Substitutions in an antibody Fv against ribosomal protein L7ae

The target is 50S ribosomal protein L7ae, or possibly one domain of it, from an unclassified Sulfurihydrogenibium.

Target sequence: MDLEAEKKVVSLLQFAYKSGKLRFGYENLHKLKGRYFLILAKDLSGNTKKNILKLNKFEIYFFKNKQELGKIFGKNNVGVIAVLEDNLGREIKRFLKG

Starting Fv: VH: EVKLEESGGGLVQPGGSMKLSCAASGFTFSDYAMDWVRQSPEKGLEWVAEISDKDFNYAIHYAESVKGRFTVSRDDSKSSVYLQMNSLRAEDTGIYYCSGANYDYWGQGTLVTVSA VL: QVVLTQSPGIMSASPGEKVTITCSASSSVNAMYWFQQKPGTSPKLWIYSTSYLDSGVPARFRGSGSGTSYSLTISRMEAEDAATYYCQQNSGNYATFGGGTKLEIK

This is the structural model for those sequences.
């Protein structure tokens, strides 16, 4: 992913966060209602990554490390982001695909 | 060692009832949804039912072919999941497996034969 | 409900041959499981999330696909790979399995 696409993804994620369209954390994934895709930190632990993948329910994209993702939202570490797949979410996904 | 053990299968007449049990050990049972999957020579593997964990309020889903006739339940204190089968039909004949932890673990299966 | 159609239903392969098994979905799904089952045993999770091999699965296996078209590939058939393979999806509230592909060694 080039630098311009990366900046675009960061900007769109910040907007989605302010719009209430993100859910955070591994523990809540089985409770999601509606259509979501996932963004996972590249340094997510092997066990957590495997458990999420084994749900077999979501499209999954890897983006940045936990510290960098946390910084986007003014949080500490962020490992797992569920993104509502509305128009904004589809735009985010389009840039994550490259 | 993870272990899932089904029991309660056998021979039953059409229209009859049967209750299957699955006892689990070796993992944190209460953290996972549990599934029943059956298998026959004619249909292969067929998903039957899922019951979610406590955090998801034990949400339940059934295959259309068994809805209204089968009831899934769980008892986390006994690390067990159950399948109550009513109004049984010949097409329900098969090996019934319980499976958990996103299909990582499977029992050996218990045979249910529905025949006159 | 999503119907999964596997092809072929049965096939044979010699040691060293490339094997491809397909799974076609009646509508788009997000990911595909694959299970391996040998006679007299329970199914084993083989591939999850379309392309991830479960622990202990030989590297000669590969999963791929998206949308309505998925496949399992063995780069070089081994005798131990003879088994029945099932695809399965659970993208909604209902899981469905494919009909299975019986793979035999020549």
């Amino acid at each position: 992913m080039d630098l311009e696409a990366e900046k675009k993804v960061v900007s769109l994620l910040q907007f989605a966060y302010k719009s209430g369209k993100l859910r955070f954390g591994y523990e809540n994934l089985h409770k999601l209602k509606g259509r979501y895709f996932l963004i996972l930190a590249k340094d997510l632990s092997g066990n957590t990554k495997k458990n999420i993948l084994k749900l077999n329910k979501f499209e999954i994209y890897f983006f940045k490390n936990k510290q960098e993702l946390g910084k986007i939202f003014g949080k500490n570490n962020v490992g797992v982001i569920a993104v509502l797949e509305d128009n904004l979410g589809r735009e985010i996904k389009r840039f994550l695909k490259g | 060692e993870v272990k899932l053990e089904e029991s309660g299968g056998g021979l039953v007449q059409p229209g009859g009832s049967m209750k299957l049990s699955c006892a689990a050990s070796g993992f944190t049972f209460s953290d996972y949804a549990m599934d029943w999957v059956r298998q026959s020579p004619e249909k292969g593997l067929e998903w039957v039912a899922e019951i979610s964990d406590k955090d998801f309020n034990y949400a339940i889903h059934y295959a259309e072919s068994v809805k209204g006739r089968f009831t899934v339940s769980r008892d986390d204190s006994k690390s067990s999941v159950y399948l109550q089968m009513n109004s049984l039909r010949a097409e329900d004949t098969g090996i019934y497996y319980c499976s958990g932890a996103n299909y990582d673990y499977w029992g050996q299966g218990t045979l249910v034969t529905v025949s006159a | 409900q999503v119907v999964l159609t596997q092809s072929p239903g049965i096939m044979s392969a010699s040691p060293g041959e490339k094997v491809t098994i397909t799974c076609s979905a009646s509508s788009s799904v997000n990911a595909m499981y694959w299970f391996q089952q040998k006679p007299g045993t329970s199914p084993k999770l083989w591939i999850y999330s379309t392309s991830y091999l479960d622990s202990g699965v030989p590297a000669r296996f590969r999963g791929s696909g998206s949308g309505t078209s998925y496949s399992l590939t063995i780069s070089r058939m081994e005798a131990e790979d003879a088994a029945t393979y099932y695809c399965q999806q659970n993208s909604g509230n209902y899981a469905t399995f494919g009909g299975g592909t019986k793979l035999e060694i020549k």

The site covers a helical stretch including Leu53, Lys54 and Leu55, the following loop with Asn56, Lys57 and Phe58, and His30 on another helix. Antibody residues are marked HC (heavy chain) or LC (light chain) and numbered sequentially along each chain; unmarked residues are the target's. All structures and outcomes here are computed predictions, untested by experiment. The starting Fv is the first running best.

Step 1. LC N30R replaces a CDR-L1 asparagine that hydrogen bonds to the Lys57 backbone and packs against Phe58. The modelled interaction gets much weaker, and no reliable binding mode emerges. Arginine may be too long for that backbone bond, and it brings positive charge to a lysine-rich surface.

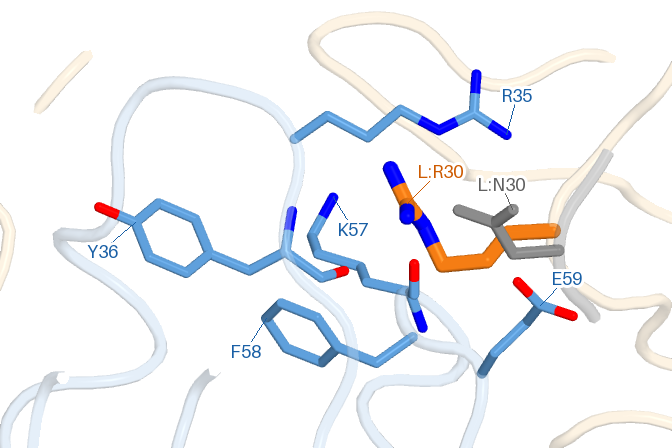
LC N30R near Arg35, Lys57 and Phe58, with the old side chain gray, the new one orange and target residues blue. The close-ups each come from a single predicted structure, whose polar contacts are dashed; the discussion ignores those that don't recur across predictions.

Step 2. HC D104N alters an aspartate salt-bridged to Lys54, while LC Q88E alters a glutamine that grazes Asn56. Together they leave the modelled interaction far weaker, with the Fv's placement uncertain. Losing the charge pair is a plausible cause, though the added glutamate could also contribute.

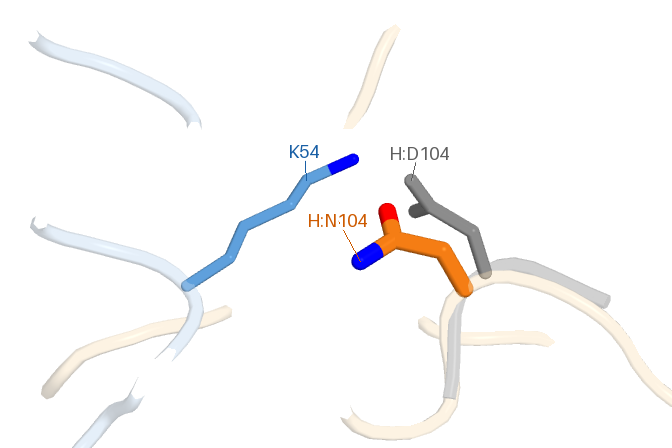
HC D104N beside Lys54.

Step 3. LC A31H and LC G92Q enlarge two small residues, the first resting against Asn56, the second just brushing Lys57. The modelled interaction weakens sharply, and no dependable pose is found. There may be little spare room along this target loop.

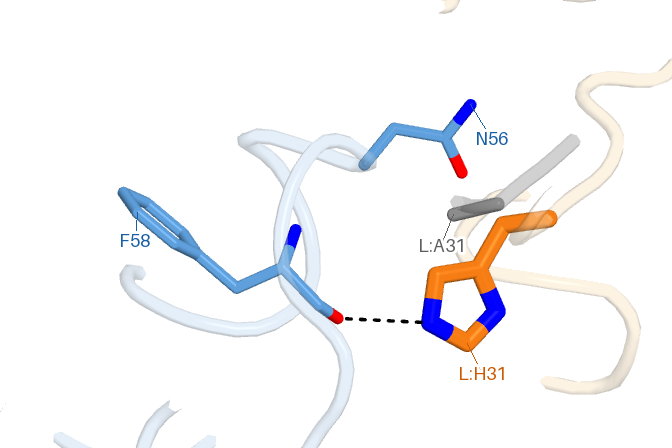
LC A31H with Asn56 and Phe58.

Step 4. HC F56Y adds a hydroxyl to a ring lying against His30 and Lys31; LC Y48F removes one from a framework ring against Lys50, Leu53 and Lys54. The modelled interaction gets weaker. Without a trustworthy pose, contacts cannot show which change is responsible.

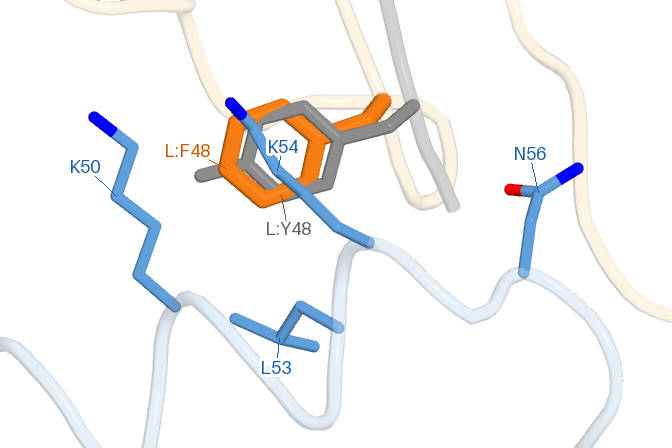
LC Y48F with Lys50, Leu53, Lys54 and Asn56.

Step 5. HC N102D changes a residue touching Lys54 and Leu55, and HC D104N and LC D54Y replace both aspartates paired with Lys54. The result is a much weaker modelled interaction with no settled pose. The new acid apparently cannot stand in for the two removed.

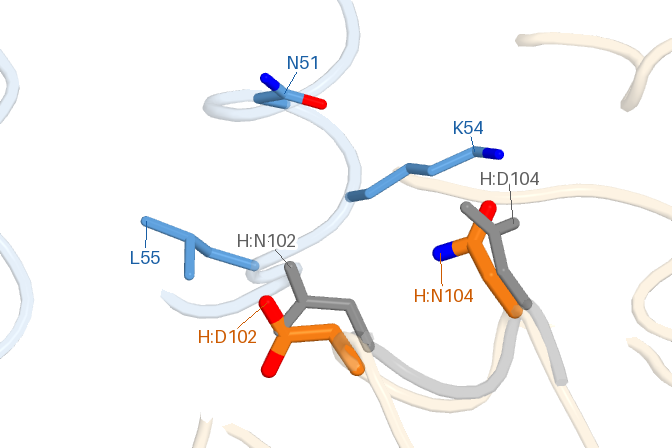
HC N102D and HC D104N near Asn51, Lys54 and Leu55.

Step 6. HC D104S replaces one salt-bridge partner of Lys54, and LC Q88E changes the glutamine skimming Asn56. LC Y33W replaces a tyrosine that hydrogen bonds to the Lys54 backbone and packs on Asn56. The modelled interaction becomes far weaker, and the docking is unresolved. Losing the charge or the hydroxyl could explain it, as could tryptophan's bulk.

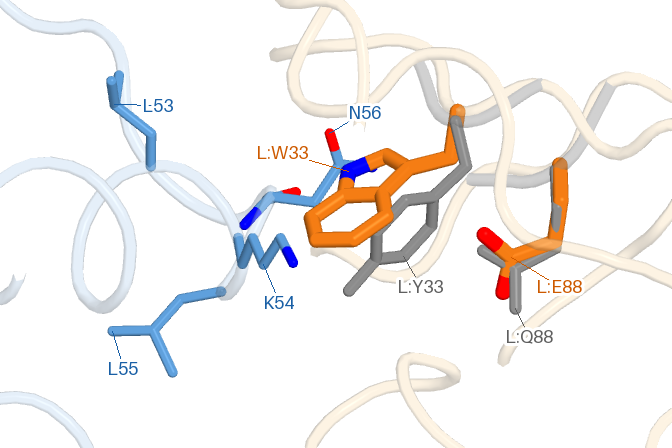
LC Y33W and LC Q88E near Lys54, Leu55 and Asn56.

Step 7. In CDR-H2, HC D55T and HC F56W change an aspartate that lightly touches His30 and Lys31 and a phenylalanine packed against both. The modelled interaction gets stronger, making this the running best. HC Trp56 lies against Leu29 and His30, while HC Thr55 grazes Glu27 and His30. The broader ring may cover more nonpolar surface, but the two effects are not separated.

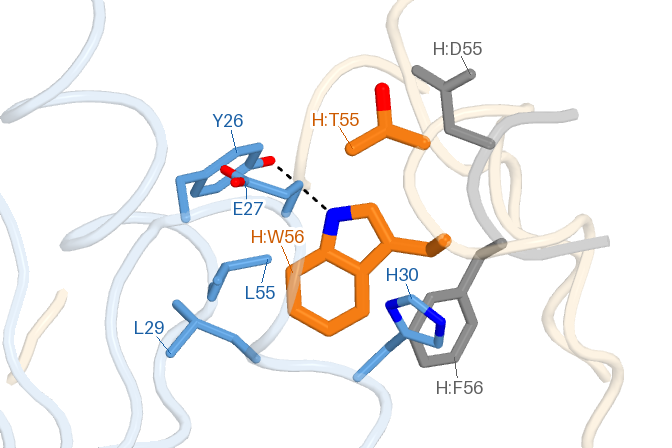
HC F56W and HC D55T near Glu27, Leu29, His30 and Leu55.

Step 8. HC N102Y replaces the CDR-H3 asparagine, which now contacts only Lys54. This alone strengthens the modelled interaction and is carried forward. The tyrosine packs against both Lys54 and Leu55, probably because a ring suits the lysine's hydrocarbon stem and the leucine. Hydrogen bonds also appear from HC Thr55 to His30, involving backbone, and from LC Asn90 to Asn56.

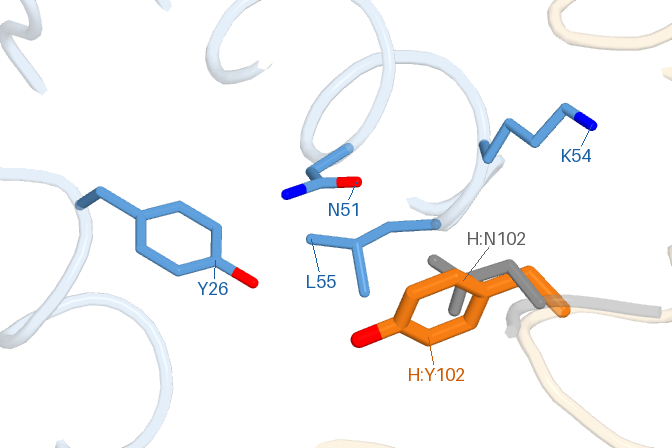
HC N102Y with Tyr26, Asn51, Lys54 and Leu55.

Step 9. HC D104N and LC D54G exchange the two aspartates salt-bridged to Lys54. A weaker modelled interaction follows. HC Asn104 still hydrogen bonds to the lysine, but LC Gly54 makes no lasting contact. One neutral bond seems a poor replacement for two charge pairs.

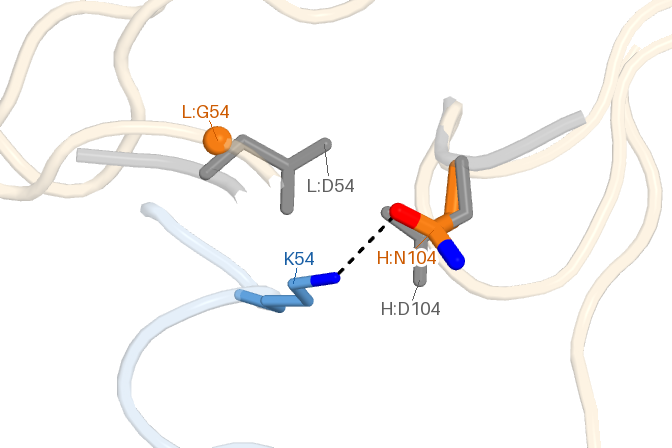
HC D104N and LC D54G around Lys54.

Step 10. HC D104E lengthens an acid paired with Lys54; LC N93D and LC Y94T change CDR-L3 residues with no consistent target contact. The modelled interaction gets stronger, and all three enter the running best. HC Glu104 keeps the salt bridge, while both LC positions remain out of steady contact. The contacts do not explain the gain or assign it to one substitution.

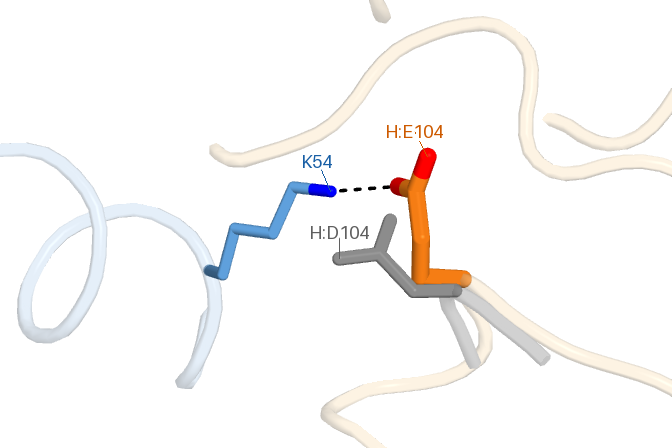
HC D104E beside Lys54.

Step 11. LC S28T changes a serine at the fringe of Arg35. LC N30L replaces the asparagine that now hydrogen bonds to Arg35 and the Lys57 backbone and packs against Lys57 and Phe58. The modelled interaction is much weaker, with no convincing pose. Leucine is similar in size but cannot make those side-chain hydrogen bonds, a likely cost.

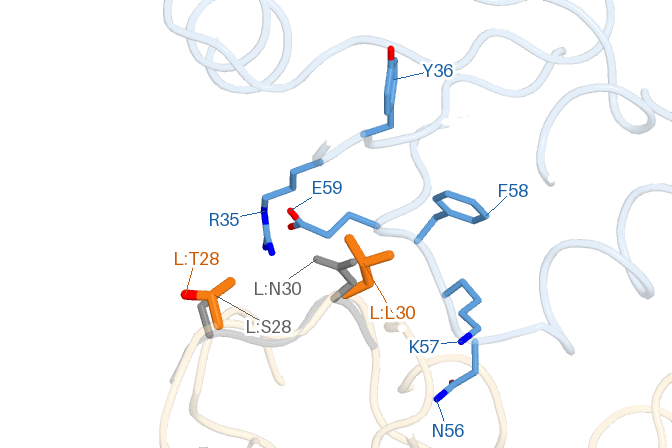
LC N30L and LC S28T near Arg35, Lys57 and Phe58.

Step 12. LC S49F and LC Y52V change two CDR-L2 residues packed against Leu53; the serine also has a backbone hydrogen bond with Asn56. The modelled interaction gets far weaker. LC Phe49 reaches Leu53 and Ile60, but the Asn56 bond disappears and LC Val52 loses steady contact. LC Asn30 also gives up its Arg35 bond and LC Asn90 its Lys57 packing, suggesting that the light chain shifts.

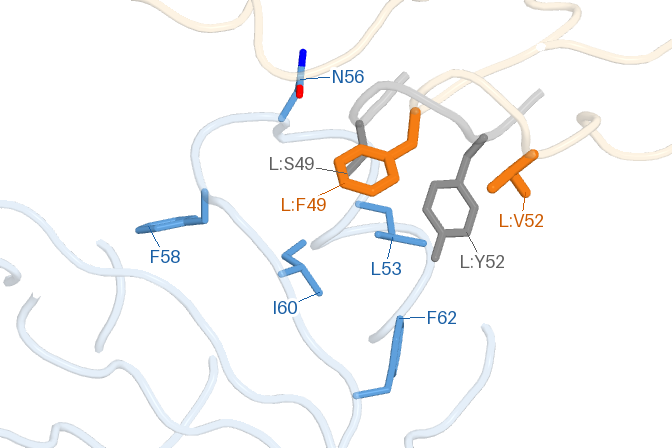
LC S49F and LC Y52V near Leu53, Asn56 and Ile60.

Step 13. HC W56F and HC Y102N restore starting residues in place of a tryptophan touching Leu29, His30 and Leu55 and a tyrosine touching Lys54 and Leu55. The modelled interaction weakens. HC Phe56 retains only His30, and HC Asn102 only Lys54, so uncovering the leucines is the likely penalty.

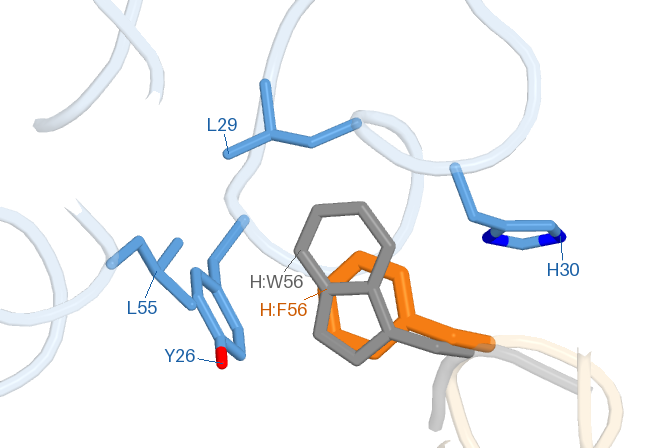
HC W56F with Tyr26, Leu29, His30 and Leu55.

Step 14. LC Y52F removes the hydroxyl from the ring against Leu53. The modelled interaction is essentially unchanged, and the running best keeps tyrosine. Phenylalanine holds Leu53 and also meets Phe62, so the hydroxyl appears dispensable.

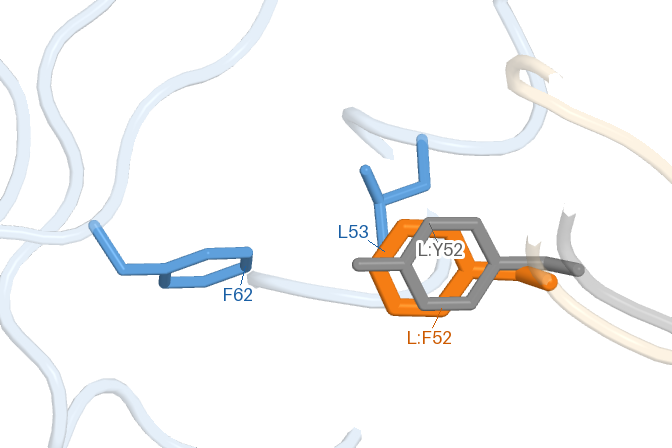
LC Y52F with Leu53 and Phe62.

Step 15. LC Y52F, at the Leu53 contact, is combined with LC D54G, at a Lys54 salt bridge, and LC N90D, at an asparagine hydrogen bonded to Leu55, Asn56 and Lys57, largely through backbone. The modelled interaction gets much weaker, and the pose is uncertain. Since LC Y52F alone is neutral, suspicion falls on the lost salt bridge and on aspartate's inability to donate side-chain hydrogen bonds.

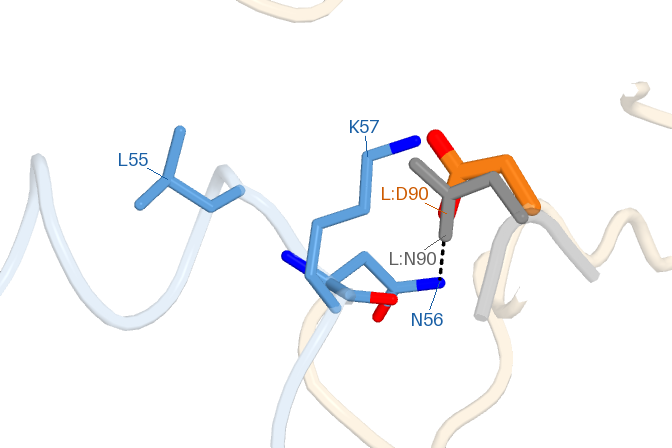
LC N90D with Leu55, Asn56 and Lys57.

Step 16. HC E104M replaces the glutamate paired with Lys54, LC N30D the asparagine bonded to Arg35 and Lys57, and LC S91E a serine glancing off Lys57. Far weaker modelled interaction results, without a credible pose. Extra acid near basic residues seemingly cannot offset losing a salt bridge and an amide donor.

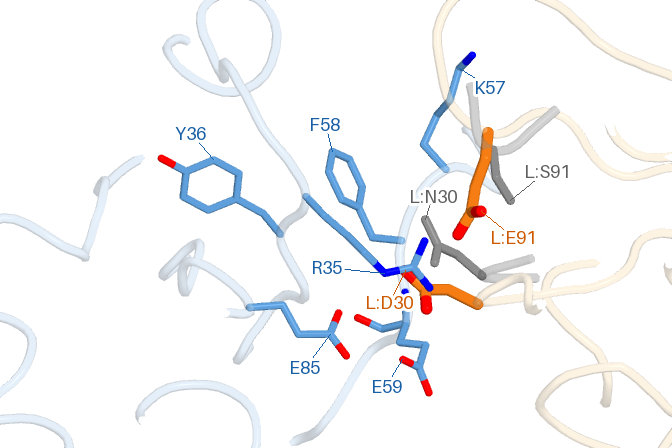
LC N30D and LC S91E near Arg35, Lys57 and Glu59.

Step 17. HC Y102F changes the ring against Lys54 and Leu55, LC S28D the serine bordering Arg35, and LC Y33F the tyrosine bonded to the Lys54 backbone and packed on Asn56. The modelled interaction gets weaker. Both rings keep their packing and LC Asp28 still only skims Arg35, but the Lys54 backbone bond is gone, as is LC Asn90's packing on Lys57. The missing bond is a plausible cause, though not isolated.

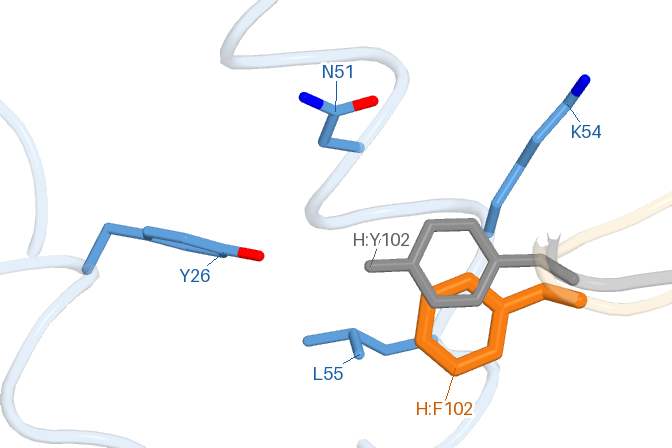
HC Y102F with Tyr26, Asn51, Lys54 and Leu55.

The best design overall comes from step 10 and carries HC D55T, HC F56W, HC N102Y, HC D104E, LC N93D and LC Y94T. Its modelled interaction is much stronger than the starting Fv's, and its interface is confidently predicted.

Final Fv: VH: EVKLEESGGGLVQPGGSMKLSCAASGFTFSDYAMDWVRQSPEKGLEWVAEISDKTWNYAIHYAESVKGRFTVSRDDSKSSVYLQMNSLRAEDTGIYYCSGAYYEYWGQGTLVTVSA VL: QVVLTQSPGIMSASPGEKVTITCSASSSVNAMYWFQQKPGTSPKLWIYSTSYLDSGVPARFRGSGSGTSYSLTISRMEAEDAATYYCQQNSGDTATFGGGTKLEIK

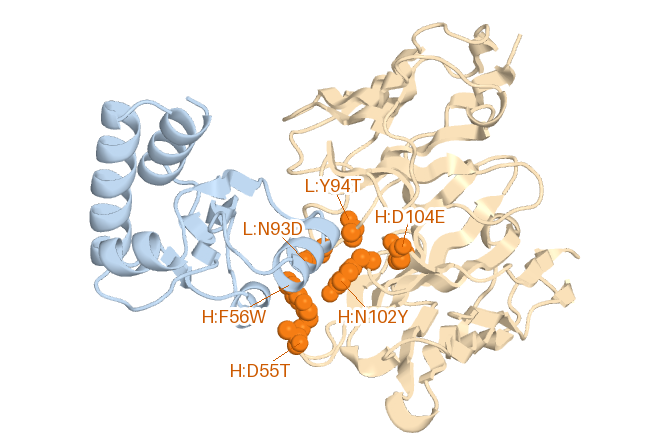
The final complex, with the target pale blue, the Fv pale orange and side chains that differ from the start as orange spheres.

The predictions favor surrounding Lys54 with acids at HC 104 and LC 54, a tyrosine hydroxyl at LC 33 for its backbone, and a ring at HC 102 that also covers Leu55. They favor tryptophan at HC 56 over Leu29, His30 and Leu55, beside threonine at HC 55. Leu53 is served by LC Tyr48, a small serine at LC 49 and either tyrosine or phenylalanine at LC 52. Along the loop from Asn56 to Phe58, they favor hydrogen-bonding asparagines at LC 30 and LC 90, and small residues at LC 31 and LC 92.

Most of these preferences rest on combined substitutions. With that caution, the predictions argue against neutralizing the partners of Lys54, crowding the target loop, or trading its amide and hydroxyl partners for charged or nonpolar side chains.